Antibody Fv swaps against a DUF3572 domain-containing protein

The binder, an antibody Fv, covers a mostly helical face of a DUF3572 domain-containing protein from Alphaproteobacteria. Leucines, an isoleucine and several small residues form a largely nonpolar patch there, with acidic side chains alongside.

Target: MGAFFIARTDKQPNYSAMQQEEAEILALKALTYLAGVDEMMDRFAALSGMGPNDILERAQDPDMLAGVLDFFLFDEALLTEFCEAHEVNPEHPAQARMALPGGDLPHWT

Starting Fv: VH: QVQLQQSGPRLVRPSQTLSLTCAISGDSISNGFSFWSWIRQSPSRGLEWLGRTYFNSRWINEYAVSVKSRITVNPDTSRNQFTLQLNSVTPEDTALYYCARTSLRSGSWGFDYWGQGTLVTVSS VL: QSALTQPASVSGSPGQSITISCTGTSSDIGRYKGVTWYQQHPDKAPKVLLYYVSIRQSGVSSRFSGSKSGNTASLTISGLQAEDQADYHCSSFTRNLKFVFGGGTKLTVL

Binder residues carry H: for the heavy chain or L: for the light chain, and target residues have no prefix. Numbering runs sequentially along each chain, without an antibody scheme. All structures and binding effects here are predicted, and none is measured. Each swap is made in the best design so far, called the parent sequence.

Design 1. L:I55H replaces a CDR-L2 isoleucine that rests against Asn53. The predicted binding call is weakened relative to the parent sequence, so the isoleucine stays. Histidine contacts Asn53 and Glu57 and hydrogen-bonds to both. The added bonds do not explain the decline, though they may fail to repay the cost of stripping water from these polar groups.

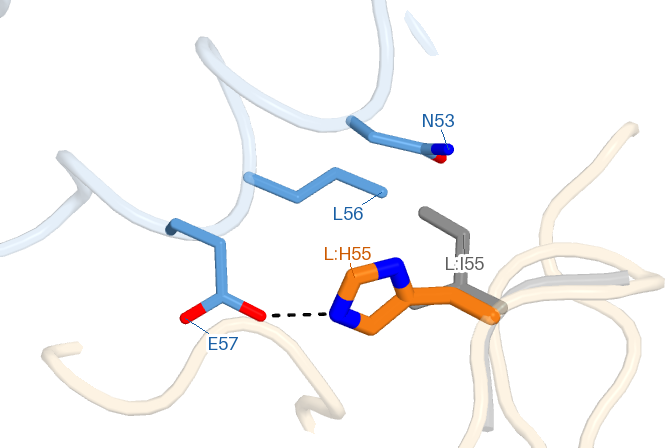
L:I55H beside Asn53, Leu56 and Glu57, with the old side chain gray, the new one orange and target residues blue. These views use one predicted model apiece and draw its polar contacts as dashes; the description keeps to bonds found in a majority of the models.

Design 2. L:Y52V swaps the CDR-L2 tyrosine lying against Ala35, Pro52 and Leu56 for valine. If I had to sum up the prediction, it would be far worse, and the swap is dropped. The complex cannot be modelled with confidence, leaving the new contacts unknown. Valine is probably too short to cover the nonpolar surface that the ring spans.

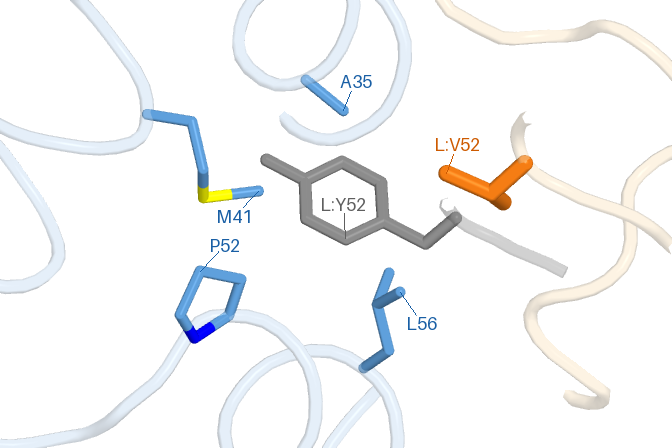
L:Y52V with Ala35, Met41, Pro52 and Leu56.

Design 3. Logged H:G32P, at a CDR-H1 glycine that grazes Ile25. Predicted affinity: much worsened, so glycine is kept. No reliable binding arrangement emerges. Proline restricts the backbone far more than glycine does, and may distort the loop that holds neighbouring H:Phe33 against Glu21, Glu24, Ile25 and Leu28.

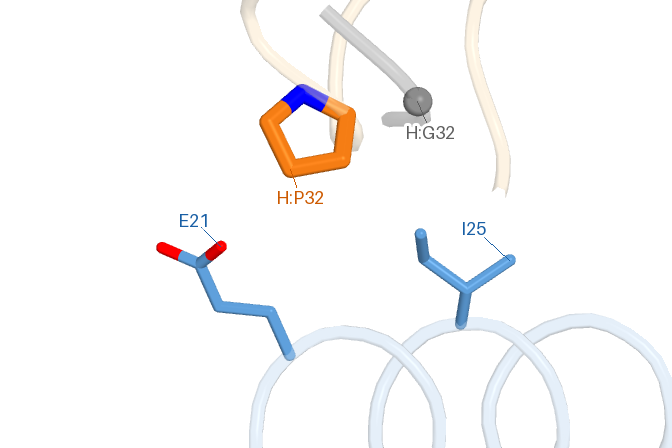
H:G32P with Glu21 and Ile25.

Design 4. H:W109L changes the CDR-H3 tryptophan covering Leu31, Thr32, Ala35 and Leu56. Computed binding is weakened relative to the parent sequence, which stands. Leucine reaches only Thr32. Elsewhere H:Tyr54 meets Lys29, L:Leu97 meets His86 and L:Arg95 forms a salt bridge with Glu81, but these apparently cannot replace the broad indole surface.

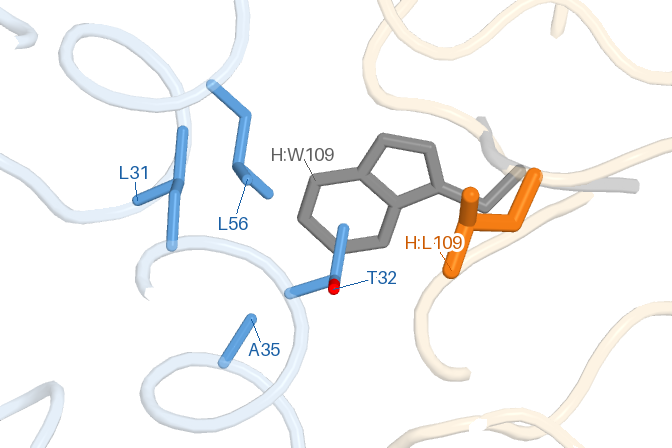
H:W109L with Leu31, Thr32, Ala35 and Leu56.

Design 5. L:Y52I puts isoleucine in place of the tyrosine on Ala35, Pro52 and Leu56. In short, the prediction is far worse, and tyrosine stays. As with valine, the Fv has no dependable placement. Hydrophobicity alone seems insufficient here, since both beta-branched replacements lack the reach and flat face of the ring.

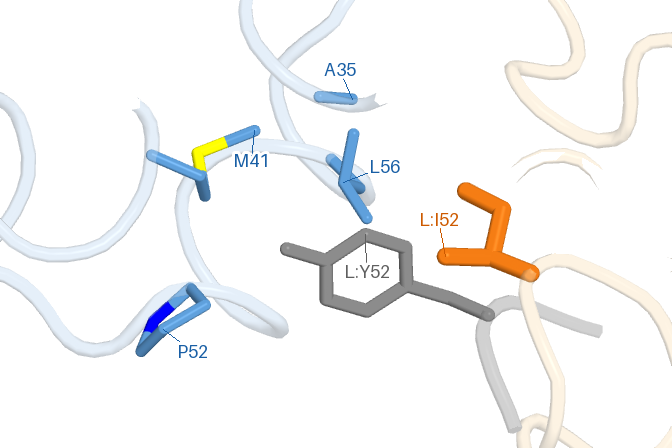
L:Y52I with Ala35, Met41, Pro52 and Leu56.

Design 6. Logged L:Y32S, at a CDR-L1 tyrosine touching Gly36. Predicted affinity: greatly improved, and this becomes the parent sequence. Serine still touches Gly36, while L:Arg31 gains a backbone-to-backbone hydrogen bond with Asp38 and L:Asn96 reaches Ala85. H:Trp109 and L:Tyr52 both lose Ala35. The smaller side chain plausibly lets CDR-L1 settle against the target backbone, which glycine leaves exposed.

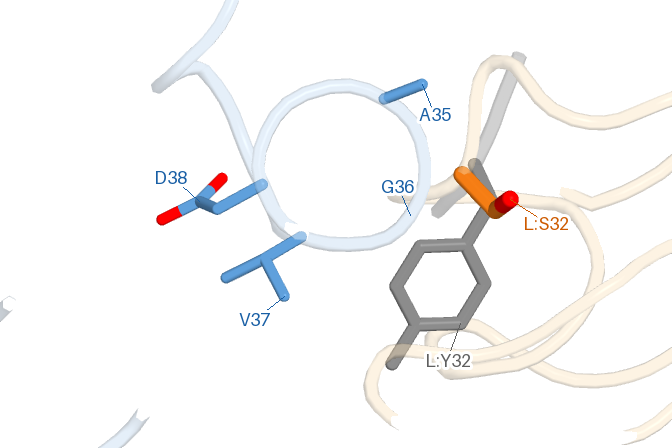
L:Y32S with Ala35, Gly36, Val37 and Asp38.

Design 7. H:W109P replaces the tryptophan, now in contact with Leu31, Thr32 and Leu56, with proline. The modelled binding call is greatly weakened relative to the parent sequence, and the swap is discarded. The structure is too uncertain to assign contacts. Proline removes the large ring, as leucine does, and may also bend CDR-H3 out of shape.

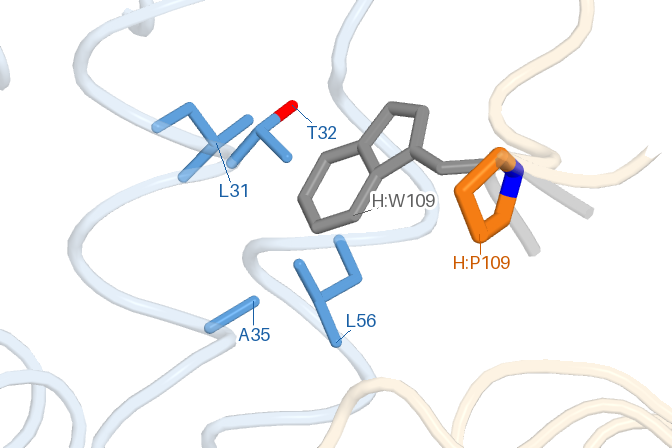
H:W109P with Leu31, Thr32, Ala35 and Leu56.

Design 8. H:G107L adds a side chain to a CDR-H3 glycine that only brushes Leu56. My summary of the prediction is far worse, so glycine remains. Leucine contacts Leu31, Leu56 and Ala59. H:Trp109 loses Leu31 while gaining Ala35 and a hydrogen bond to Thr32. L:Leu97 gains His86, but L:Ser32 leaves Gly36 and L:Ile55 leaves Asn53. The added bulk seems to compete with the tryptophan and shift the light chain.

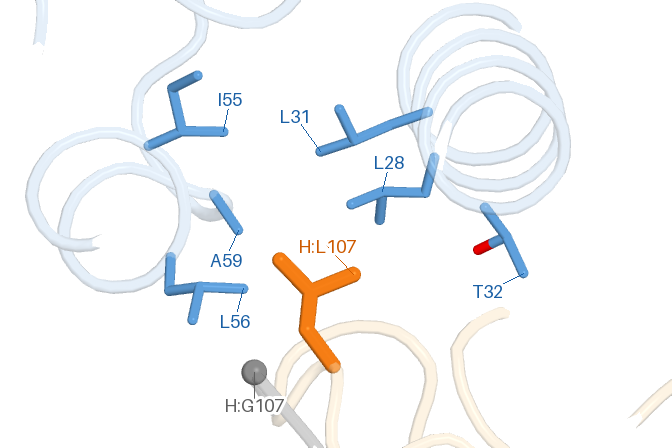
H:G107L with Leu28, Leu31, Thr32, Leu56 and Ala59.

Design 9. Logged H:S108L, at a CDR-H3 serine with no lasting contact with the target. Expected affinity: improved, and the swap joins L:Y32S in the parent sequence. Leucine makes no consistent contact either. However, H:Asn56 gains Glu22, H:Trp109 recovers Ala35 and L:Arg31 forms a salt bridge with Glu39, while L:Tyr52 loses Met41. The benefit looks indirect, perhaps through the shape or support of CDR-H3.

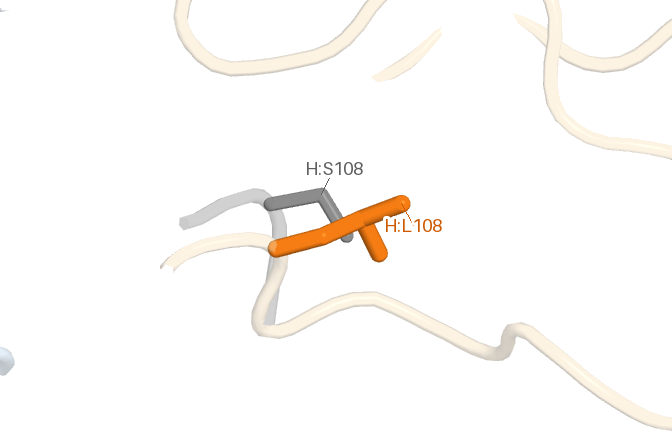
H:S108L, with no target residue near enough to draw.

Design 10. L:F93L alters a CDR-L3 phenylalanine lying against Thr32 and Ala35. Predicted binding is about unchanged relative to the parent sequence, which is retained. Leucine only skims Thr32 and Gly36, and the salt bridge from L:Arg31 to Glu39 disappears. Neither this ring nor that bridge appears to be essential.

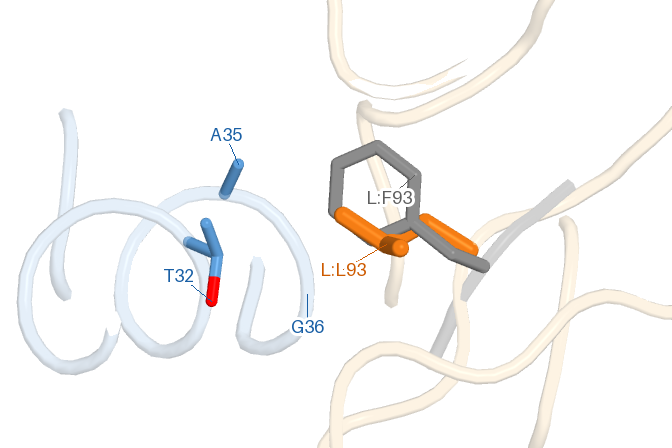
L:F93L with Thr32, Ala35 and Gly36.

Design 11. H:N56D puts a negative charge on a CDR-H2 position touching Glu22 and Ile25. In a word, the prediction is neutral, and the swap is not carried forward. Aspartate keeps Ile25 and forms a salt bridge with Lys29, but sits close to the negative Glu22, so attraction and repulsion may cancel. Contacts elsewhere also trade off: L:Tyr52 regains Met41, for example, while L:Arg31 loses its bridge to Glu39.

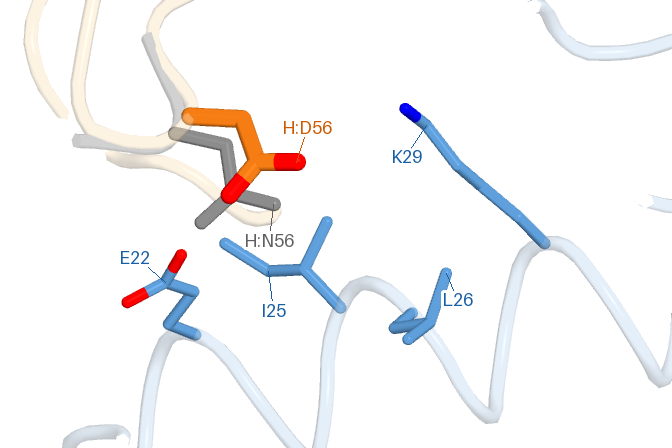
H:N56D with Glu22, Ile25, Leu26 and Lys29.

Design 12. Logged H:G107L again, now next to H:Leu108, where the glycine lightly touches Leu56 and Ala59. Computed affinity: much worsened, and the parent sequence holds. Leucine presses against both residues, L:Lys33 gains Met41 and L:Arg95 pairs with Glu81. H:Asn56 loses Glu22, and once more H:Trp109 loses Leu31 and L:Ser32 loses Gly36. The repeated losses support crowding as the cause.

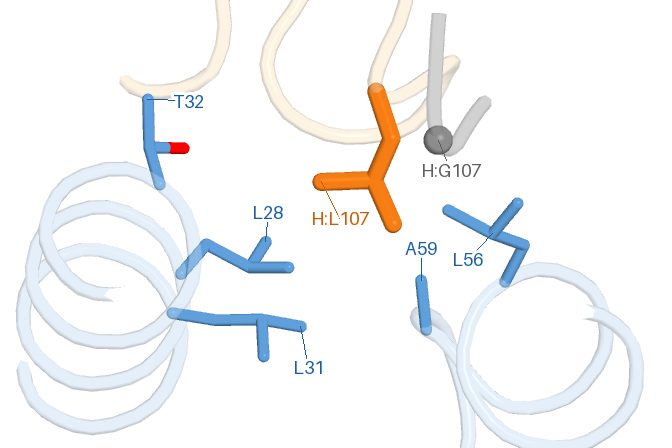
H:G107L with Leu28, Leu31, Thr32, Leu56 and Ala59.

Design 13. L:S32Y returns the serine on Gly36 to the original tyrosine. The predicted binding call is greatly weakened relative to the parent sequence, so serine stays. Tyrosine touches Gly36 and Val37, and L:Arg95 trades Val37 for Ala85. L:Arg31 loses its Glu39 salt bridge and L:Tyr52 loses Pro52. In line with design 6, the ring probably keeps the surrounding loops from seating well.

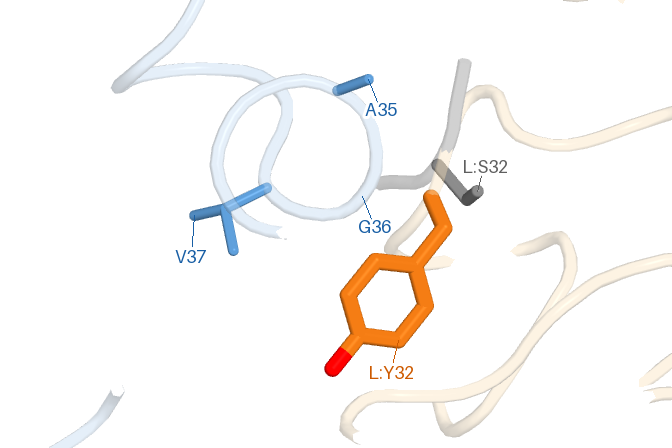
L:S32Y with Ala35, Gly36 and Val37.

Design 14. L:G34V enlarges a CDR-L1 glycine in marginal contact with Ala35. If I had to give the prediction one word, it would be neutral, and the parent sequence is kept. Valine now rests on Ala35 while L:Phe93 loses it, so one nonpolar contact seems simply to replace another.

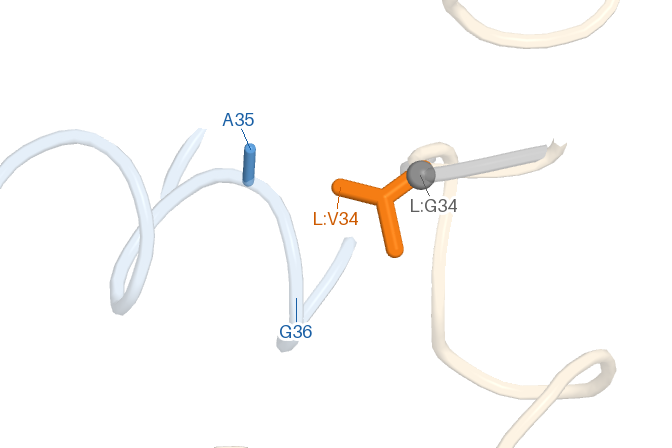
L:G34V with Ala35 and Gly36.

Design 15. Logged H:F55L, at a CDR-H2 phenylalanine that just reaches Ile25. Predicted affinity: roughly maintained, and the swap is not adopted. Leucine makes the same faint contact, and the bridge from L:Arg31 to Glu39 is lost. This position is probably too peripheral for the ring to matter much.

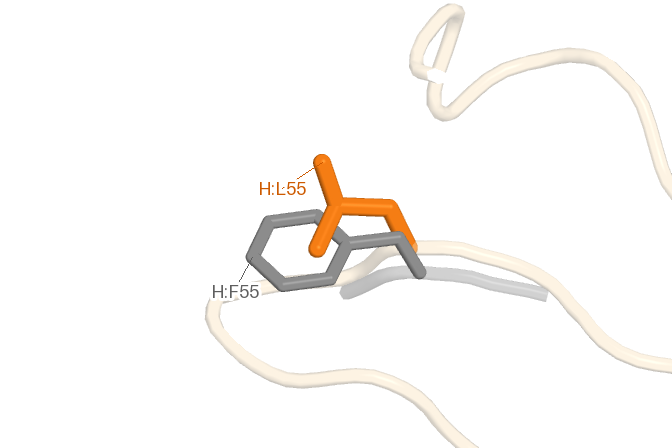
H:F55L, with no target residue close enough to show.

The best overall is design 9, L:Y32S + H:S108L. It is predicted to bind far better than the starting Fv, and its interface is modelled with confidence.

Final Fv: VH: QVQLQQSGPRLVRPSQTLSLTCAISGDSISNGFSFWSWIRQSPSRGLEWLGRTYFNSRWINEYAVSVKSRITVNPDTSRNQFTLQLNSVTPEDTALYYCARTSLRSGLWGFDYWGQGTLVTVSS VL: QSALTQPASVSGSPGQSITISCTGTSSDIGRSKGVTWYQQHPDKAPKVLLYYVSIRQSGVSSRFSGSKSGNTASLTISGLQAEDQADYHCSSFTRNLKFVFGGGTKLTVL

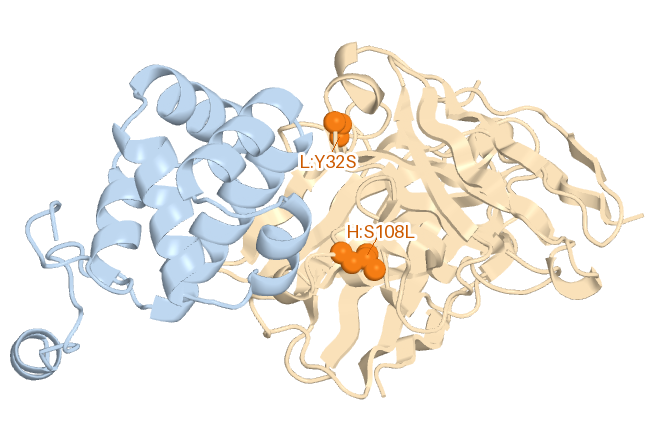
The whole final complex, with the target pale blue, the binder pale orange and the side chains changed by L:Y32S + H:S108L as orange spheres.

For this target, the predictions favor broad aromatic side chains on the nonpolar patch: H:Trp109 over Leu31, Thr32, Ala35 and Leu56, and L:Tyr52 over Pro52 and Leu56. They favor a small residue, L:Ser32, opposite Gly36, where CDR-L1 hydrogen-bonds to the target backbone, and leucine over serine at H:108, although it has no steady contact of its own. In the final model H:Phe33 also covers Ile25 and Leu28, and L:Lys33 pairs with Asp38 and Asp42, but no swap tests either.

The predictions disfavor smaller aliphatic residues at H:109 and L:52, proline at H:32, histidine at L:55, and bulk at H:107 or L:32. The swaps tried at H:55, H:56, L:34 and L:93 make little difference. Extra contacts at one position do not ensure better predicted binding, and this surface seems to prefer side chains that leave the neighbouring loops room to fit.